# Fitting a minibinder to a Providencia glutaredoxin

A protein surface that mixes hydrophobic side chains, flexible charges and exposed backbone poses an awkward problem: a partner must cover the greasy parts without stranding polar groups away from water. Such a site, on a glutaredoxin family protein from Providencia, was the target of a 74-residue minibinder. All structures and binding outcomes described here were computed, not measured.

Target sequence: MTLTPQPPILIYTTPTCPDCKLLKEWLVKEQLSFEERDLTDPQIMAEAKARTGVRVAPITLIGEHIFYGTFSSQKPSIMAILKQATTKN

Starting binder: SSEEEEINDIMQVIRVVADREGIKLSEEKIERIARILYRKYGKDGDLEKYFWNIYSPENREFLRDVLRLARKFA

Backbone model:
């Protein structure tokens, strides 16, 4: 077992976003730590726009990678990056 | 430009909403829908309240317009 340092996962979400709920539930189920920032805060909204150029929730940042869109469209890409980080040995 | 940037932002919303609903749209049609929405809502001066928070109850009219146009142009 490798307790590989997981790359930091940051998600930008809103309370009413159905894909945000799905993303968080999946991350919790997979026991992946993440930081969440709430886009209903105008300062967080401005931060997310400046960092990513993305205007939809959820937004997932892992290292230098930015994922957005529905959870179902993000999931395979997130899995690929996380598997790459955990299996490089 | 500010207008083109906002149109690109609306296009992102349309892509996500359409994808969630299983509606297939060409990029050309997505842009056409975005320009229609910009003309209707862009005079408010703060389109950002419609984007990330699209599924909030106070944005229900905007979401209904997105869905109606997406289905019309599909």
């Amino acid at each position: 077992m490798t307790l590989t340092p997981q790359p930091p996962i940051l998600i930008y979400t809103t309370p009413t976003c159905p894909d945000c709920k799905l993303l968080k539930e999946w991350l919790v189920k997979e026991q992946l730590s993440f930081e969440e920032r709430d886009l209903t805060d105008p300062q967080i909204m401005a931060e997310a726009k400046a960092r990513t150029g993305v205007r939809v929730a959820p937004i997932t940042l892992i290292g230098e990678h930015i994922f957005y869109g529905t959870f179902s469209s993000q999931k395979p890409s997130i899995m690929a990056i996380l598997k790459q980080a955990t299996t490089k040995n | 430009s500010s207008e083109e940037e906002e149109i690109n932002d609306i296009m992102q919303v349309i892509r996500v909403v359409a994808d969630r609903e299983g509606i297939k749209l060409s990029e050309e049609k997505i842009e056409r829908i975005a320009r229609i929405l910009y003309r209707k809502y862009g005079k408010d001066g703060d389109l950002e309240k419609y984007f990330w928070n699209i599924y909030s109850p106070e944005n229900r009219e905007f979401l209904r317009d997105v869905l109606r146009l997406a289905r019309k142009f599909a």

Each mutant was made from the incumbent, the best design up to that point, and judged against it.

## 1. E5V/E48A

Binder Glu5 and Glu48 both formed salt bridges with target Lys49, and Glu48 also paired with and lay against target Arg55. With E5V/E48A in place, the binder was predicted to underperform the incumbent. Val5 made no lasting contact and Ala48 only grazed Arg55. The lost charge pairing was the likely cost, though neither substitution was tested alone.

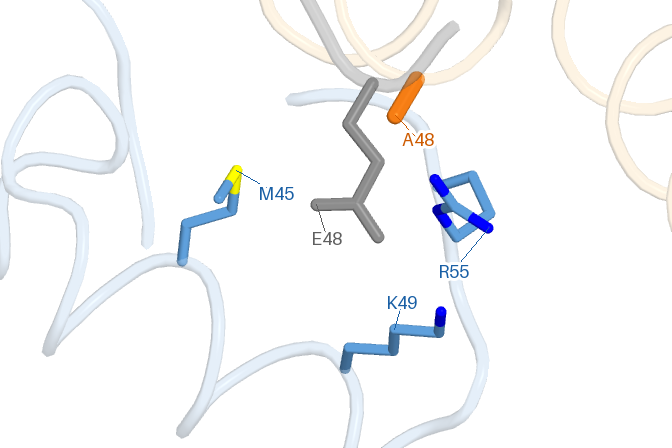
E48A beside target Met45, Lys49 and Arg55, with the old side chain gray, the new one orange and target residues blue. The close-ups each come from a single predicted structure, whose polar contacts are dashed; the text follows the consensus of the predictions, so the two can differ.

## 2. E5A/R20L

This mutant replaced binder Glu5, the partner of target Lys49, and Arg20, which touched target Pro18 and paired with target Asp19. In the model, E5A/R20L rendered the binder less sticky. Leu20 settled on target Gly69, and the binder's own Asp19 left target Thr70. Binder Asp9 picked up Lys49, but apparently could not make up for the lost polar contacts.

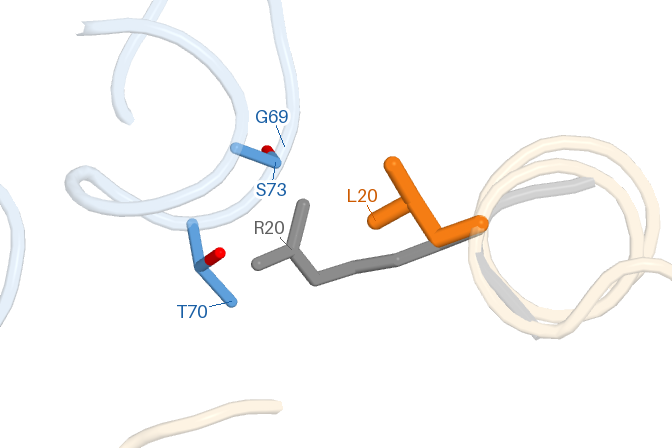
R20L near target Gly69, Thr70 and Ser73, with the old binder laid onto the new pose.

## 3. E5S/V16I

Binder Glu5 again gave up its charge, while Val16, which rested on target Val56 and Gly69, grew by one carbon. The predicted grip of the E5S/V16I mutant loosened. Ile16 found no new partners, Ser5 scarcely reached target Lys49, and binder Gln12 and Trp52 lost hydrogen bonds to the backbone of target Arg55. The extra bulk seemed to offer little against these losses.

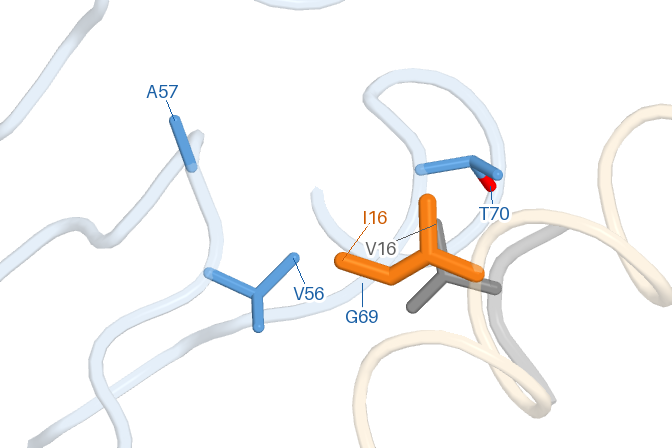
V16I among target Val56, Ala57, Gly69 and Thr70.

## 4. W52F/Y55F

Binder Trp52 lay among target Leu39, Met45, Lys49, Val54, Arg55 and Val56, and binder Tyr55 touched target Pro18. With phenylalanine at both positions, the binder was predicted to fall far short of the incumbent. No reliable bound arrangement emerged, so contacts could not explain the loss or divide it between the substitutions.

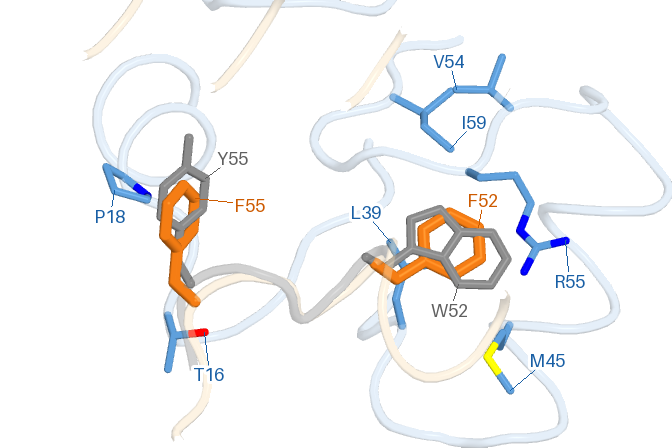
W52F/Y55F with target Thr16, Pro18, Leu39, Met45 and Arg55.

## 5. E5I/R20Q

The binder's salt bridges from Glu5 to target Lys49 and from Arg20 to target Asp19 were again removed together. E5I/R20Q left the modelled binder less sticky. Gln20 hydrogen-bonded to target Thr70 and Ser73, while binder Asp19 lost Thr70. As with leucine, new contacts at position 20 seemed a poor exchange for two charge pairs, and the starting design remained the incumbent.

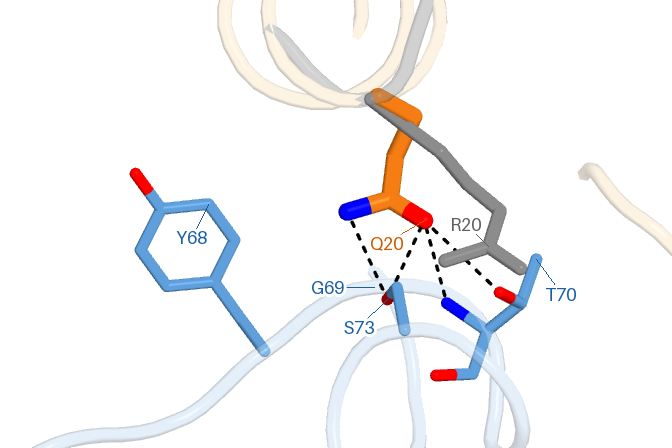
R20Q near target Tyr68, Gly69, Thr70 and Ser73, with the old binder laid onto the new pose.

## 6. R20L/W52L

Leucines replaced binder Arg20, the partner of target Pro18 and Asp19, and Trp52, the large ring in the pocket around target Met45. The computed grip of this mutant loosened greatly, and it could not be placed with confidence. R20L had accompanied a smaller loss in mutant 2, which cast suspicion on W52L without isolating it.

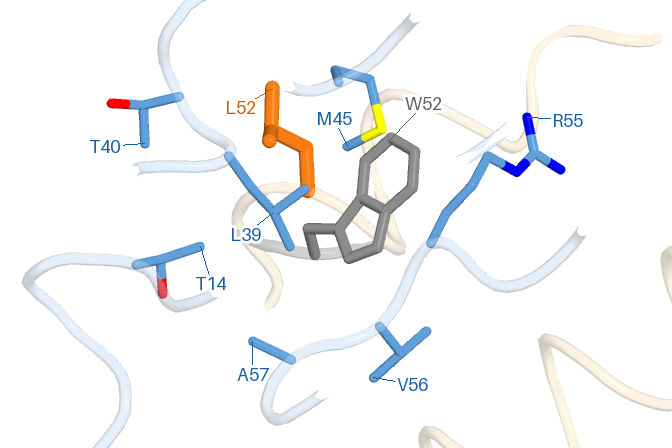
W52L with target Leu39, Thr40, Met45, Arg55 and Val56.

## 7. E48D/F51M

Binder Glu48 bridged target Lys49 and Arg55, and binder Phe51 leaned on that same arginine. With E48D/F51M in place, the binder was predicted to outbind the incumbent, and both substitutions were carried forward. Asp48 kept the Lys49 bridge and Met51 only brushed Arg55. Binder Trp52 reached target Ile59 but lost its backbone hydrogen bond to Arg55. A shorter acid and a more pliable neighbour may together have let the ring settle differently.

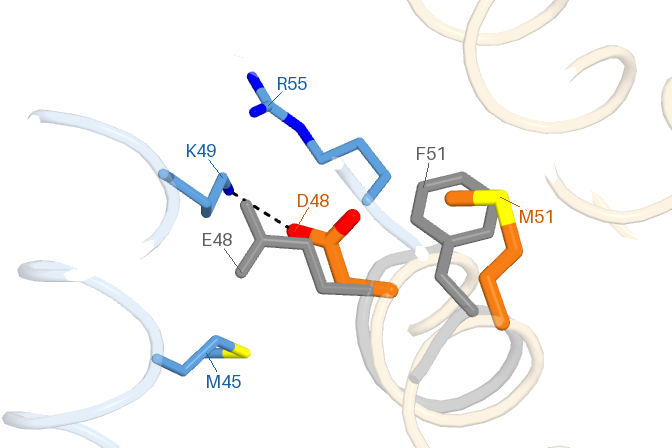
E48D/F51M beside target Met45, Lys49 and Arg55.

## 8. Y55F

In the new incumbent, binder Tyr55 lay against target Thr16, Cys17 and Pro18, with a backbone hydrogen bond to Thr16. Removing its hydroxyl rendered the binder far less sticky in the prediction. Phe55 moved to target Thr70, which binder Asp19 released, and binder Arg20 left Pro18. The hydroxyl may have favored the original pose, although no hydrogen bond from it to the target was evident.

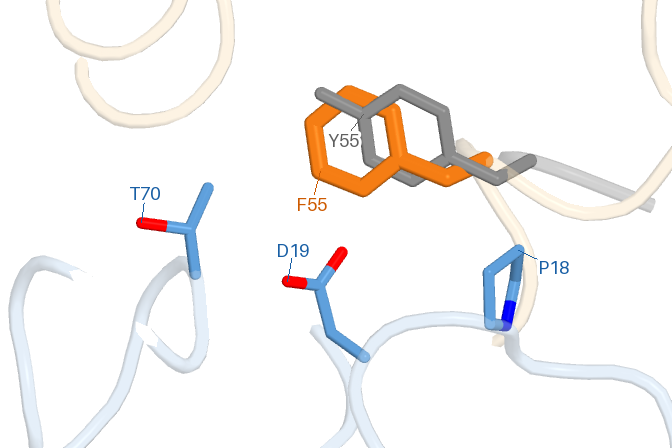
Y55F near target Pro18, Asp19 and Thr70, with the old binder laid onto the new pose.

## 9. D9T/M51L

Binder Asp9 both touched and formed a salt bridge with target Arg55, which binder Met51 only skimmed. The predicted grip of the D9T/M51L mutant slackened sharply. Thr9 still touched the arginine, and Leu51 remained marginal. The missing negative charge was the likeliest cause, though a contribution from Leu51 could not be excluded.

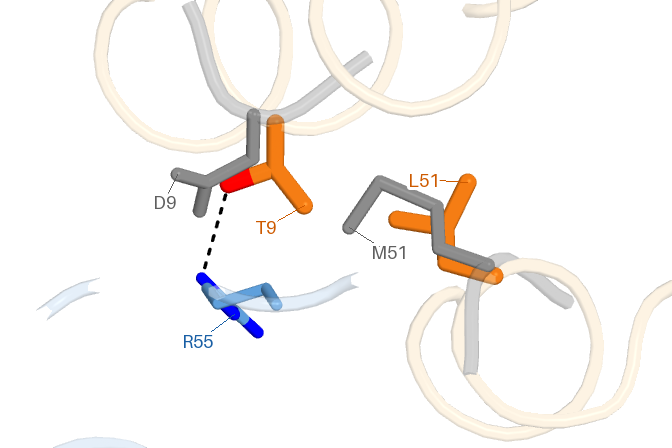
D9T/M51L beside target Arg55.

## 10. W52Y

Binder Trp52 now filled a pocket lined by target Leu39, Met45, Ala48, Lys49, Val54, Arg55 and Ile59. With W52Y in place, the binder was expected to outbind the incumbent, and it took over that role. Tyr52 kept much of the packing and added hydrogen bonds to Arg55 and to the backbone of target Lys49, Val54 and Arg55. A phenol probably suited a pocket that combined greasy walls with exposed peptide groups.

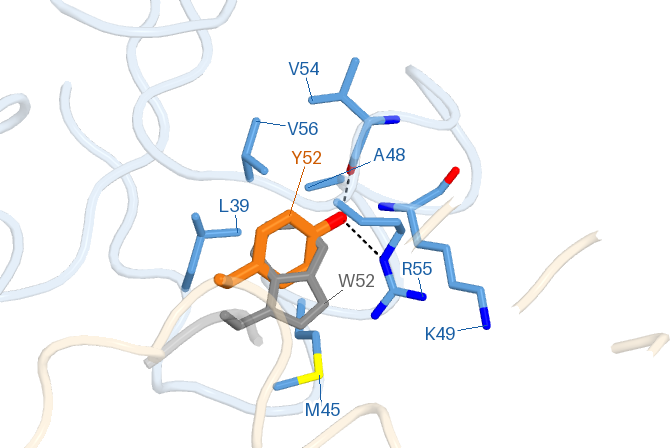
W52Y among target Leu39, Met45, Lys49, Val54 and Arg55.

## 11. V16W/Y52Q

Binder Val16 sat against target Val56 and Gly69, while Tyr52 occupied the pocket. V16W/Y52Q made the modelled binder far less sticky. With no dependable complex to inspect, the cause stayed uncertain: tryptophan may have crowded a close contact, and glutamine, though polar, lacked a ring to fill the pocket.

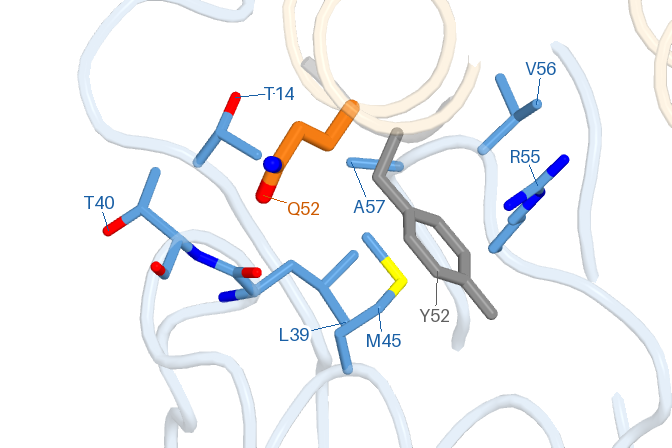
Y52Q with target Leu39, Thr40, Met45, Arg55 and Val56.

## 12. D19S/P57T

Binder Asp19 touched and hydrogen-bonded to target Thr70, whereas binder Pro57 hardly met target Thr16. The computed grip of the D19S/P57T mutant loosened. Ser19 only grazed Thr70, Thr57 had no stable partner, and binder Val16 lost target Gly69. Serine was perhaps too short, and removing proline may also have relaxed the binder's loop.

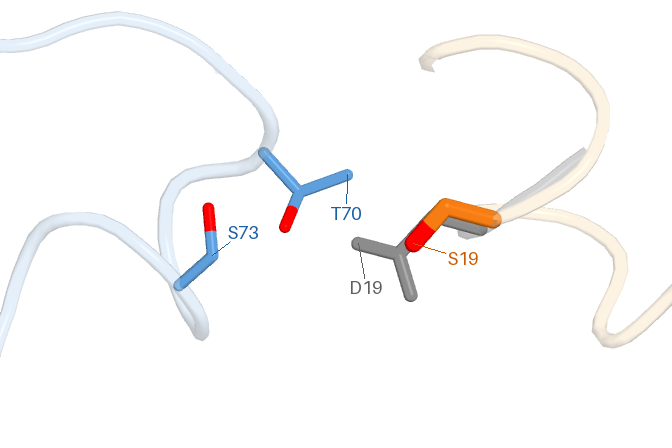
D19S beside target Thr70 and Ser73.

## 13. E6D/N53L

Binder Glu6 had no persistent contact, and Asn53 merely skirted target Thr14, Thr16 and Thr40. With E6D/N53L in place, the binder was predicted to outbind the incumbent, and both substitutions were kept. Asp6 formed a salt bridge with target Arg55, and Leu53 covered target Leu39, Thr40 and Met45. The binder's Lys49 also reached Met45. Added charge pairing, wider hydrophobic cover or both apparently outweighed two hydrogen bonds lost between binder Gln12 and the target backbone.

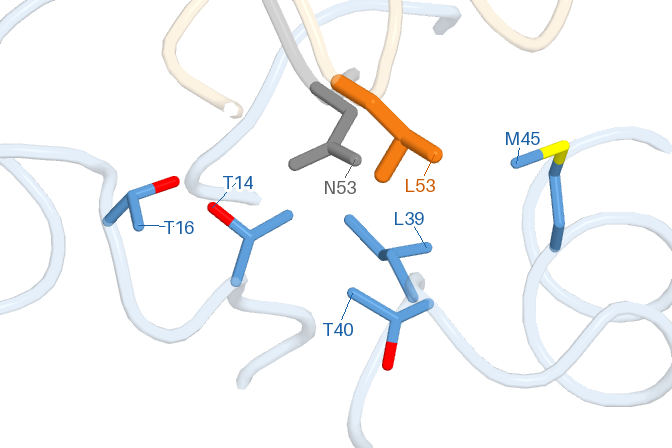
N53L among target Thr14, Thr16, Leu39, Thr40 and Met45.

## 14. D6I/V16A

Binder Asp6 paired with target Arg55, and binder Val16 spanned target Val56 and Gly69. In the model, D6I/V16A rendered the binder less sticky. Ile6 found no steady partner and Ala16 reached only Val56. Either the lost salt bridge or the thinner packing could have been responsible.

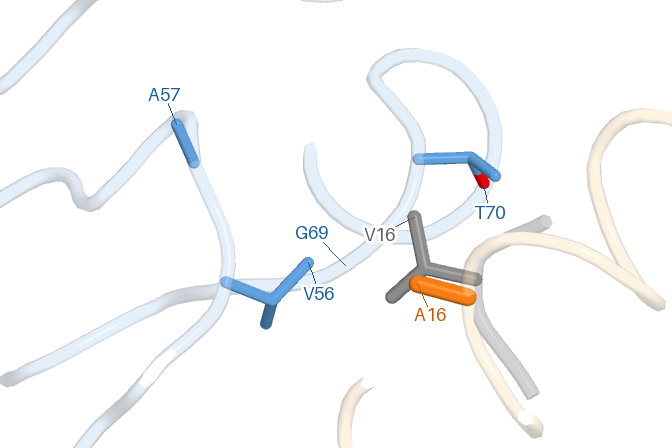
V16A among target Val56, Ala57, Gly69 and Thr70.

## 15. D9L/V16K

This mutant removed the charge of binder Asp9, a partner of target Arg55, and introduced one at Val16, over target Val56 and Gly69. Its predicted grip loosened greatly. Leu9 touched Arg55 without a salt bridge. Lys16 hydrogen-bonded to the backbone of target Ala57 and lay on target Thr70, but binder Val13 left Val56 and binder Asp19 lost its bond to Thr70. Both substitutions plausibly mismatched their surroundings.

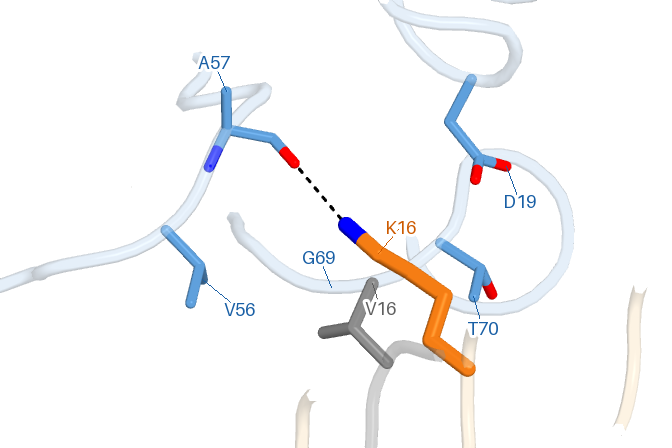
V16K near target Asp19, Val56, Ala57, Gly69 and Thr70.

## 16. D48E

Binder Asp48 by now bridged both target Lys49 and Arg55. With glutamate restored, the binder was predicted to underperform the incumbent. Glu48 kept both bridges, but binder Asp6 lost Arg55, binder Gln12 lost target Tyr68, and binder Lys49 lost target Met45. Since the charge was unchanged, the extra methylene probably disturbed the neighbouring contacts.

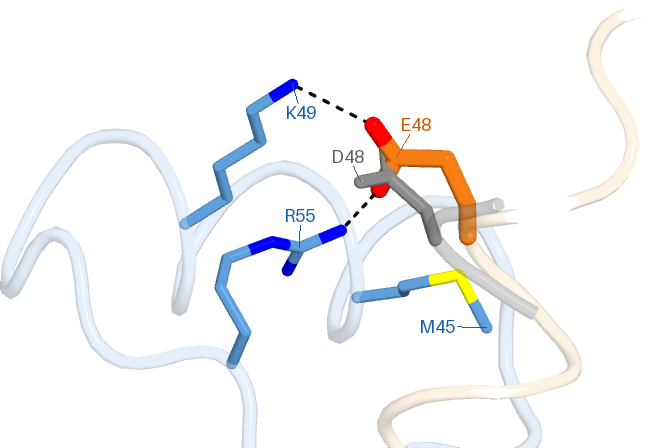
D48E beside target Met45, Lys49 and Arg55.

## 17. Y52L

Binder Tyr52 touched target Leu39, Met45, Lys49, Val54 and Arg55, and hydrogen-bonded to the target backbone at Lys49 and Val54. Y52L left the binder less sticky by computation. Leu52 met only target Met45, Arg55 and Val56, and binder Asp6 lost its salt bridge. Leucine seemed to fill the pocket only in part, and its side chain could offer no hydrogen bonds.

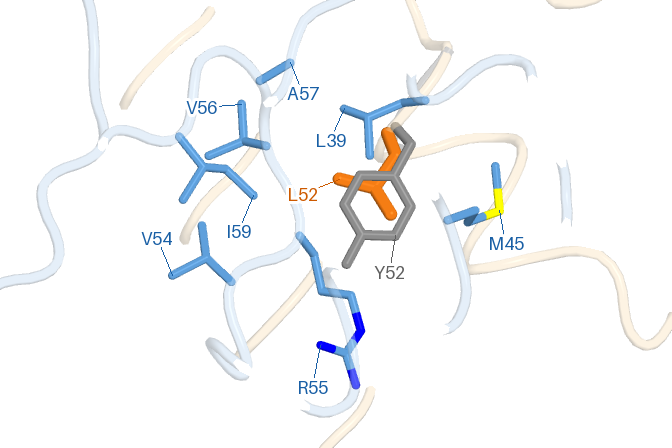
Y52L among target Leu39, Met45, Val54, Arg55 and Val56.

## 18. Y52W

Binder Tyr52, with its pocket contacts and two bonds to the target backbone, reverted to tryptophan. The predicted grip of the Y52W mutant weakened sharply. Trp52 touched more target residues, adding Ala48, Val56 and Ile59, but made neither hydrogen bond, and binder Leu53 lost target Leu39. Competition with Leu53 might explain why this penalty exceeded the earlier gain from W52Y.

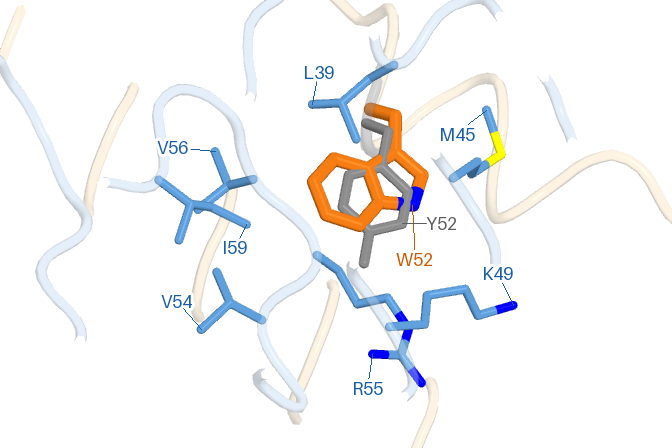
Y52W among target Leu39, Met45, Lys49, Val54, Val56 and Ile59.

## What the predictions favored

The best design was mutant 13, which carried E6D/E48D/F51M/W52Y/N53L. It was predicted to bind far better than the starting design, and its interface was modelled with confidence.

Final binder: SSEEEDINDIMQVIRVVADREGIKLSEEKIERIARILYRKYGKDGDLDKYMYLIYSPENREFLRDVLRLARKFA

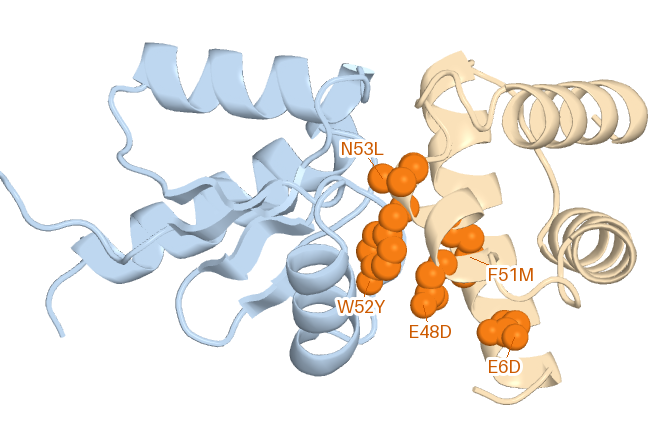
The final complex, with the target pale blue, the binder pale orange and the side chains that differ from the start as orange spheres.

The predictions favored a binder whose third helix placed tyrosine at position 52, where one side chain could both pack into the pocket and hydrogen-bond to the target backbone. Leucine and tryptophan each did worse. Beside it, Leu53 extended the cover over target Leu39 and Met45, although its benefit was never separated from that of Asp6. Facing target Lys49 and Arg55, the preferred binder residues were aspartates at 6, 9 and 48, with the shorter acid beating glutamate at 48.

Elsewhere, the favored binder kept Tyr55 against target Thr16, Cys17 and Pro18. On the weaker evidence of paired substitutions, it also kept a compact Val16 over target Val56 and Gly69, Asp19 on target Thr70, and Arg20 opposite target Asp19. The changes to avoid were neutralizing the acids that faced the target's basic residues, removing the hydroxyl of binder Tyr55, putting bulk or charge at binder position 16, and trading the hydrogen bonds of Tyr52 for a larger ring.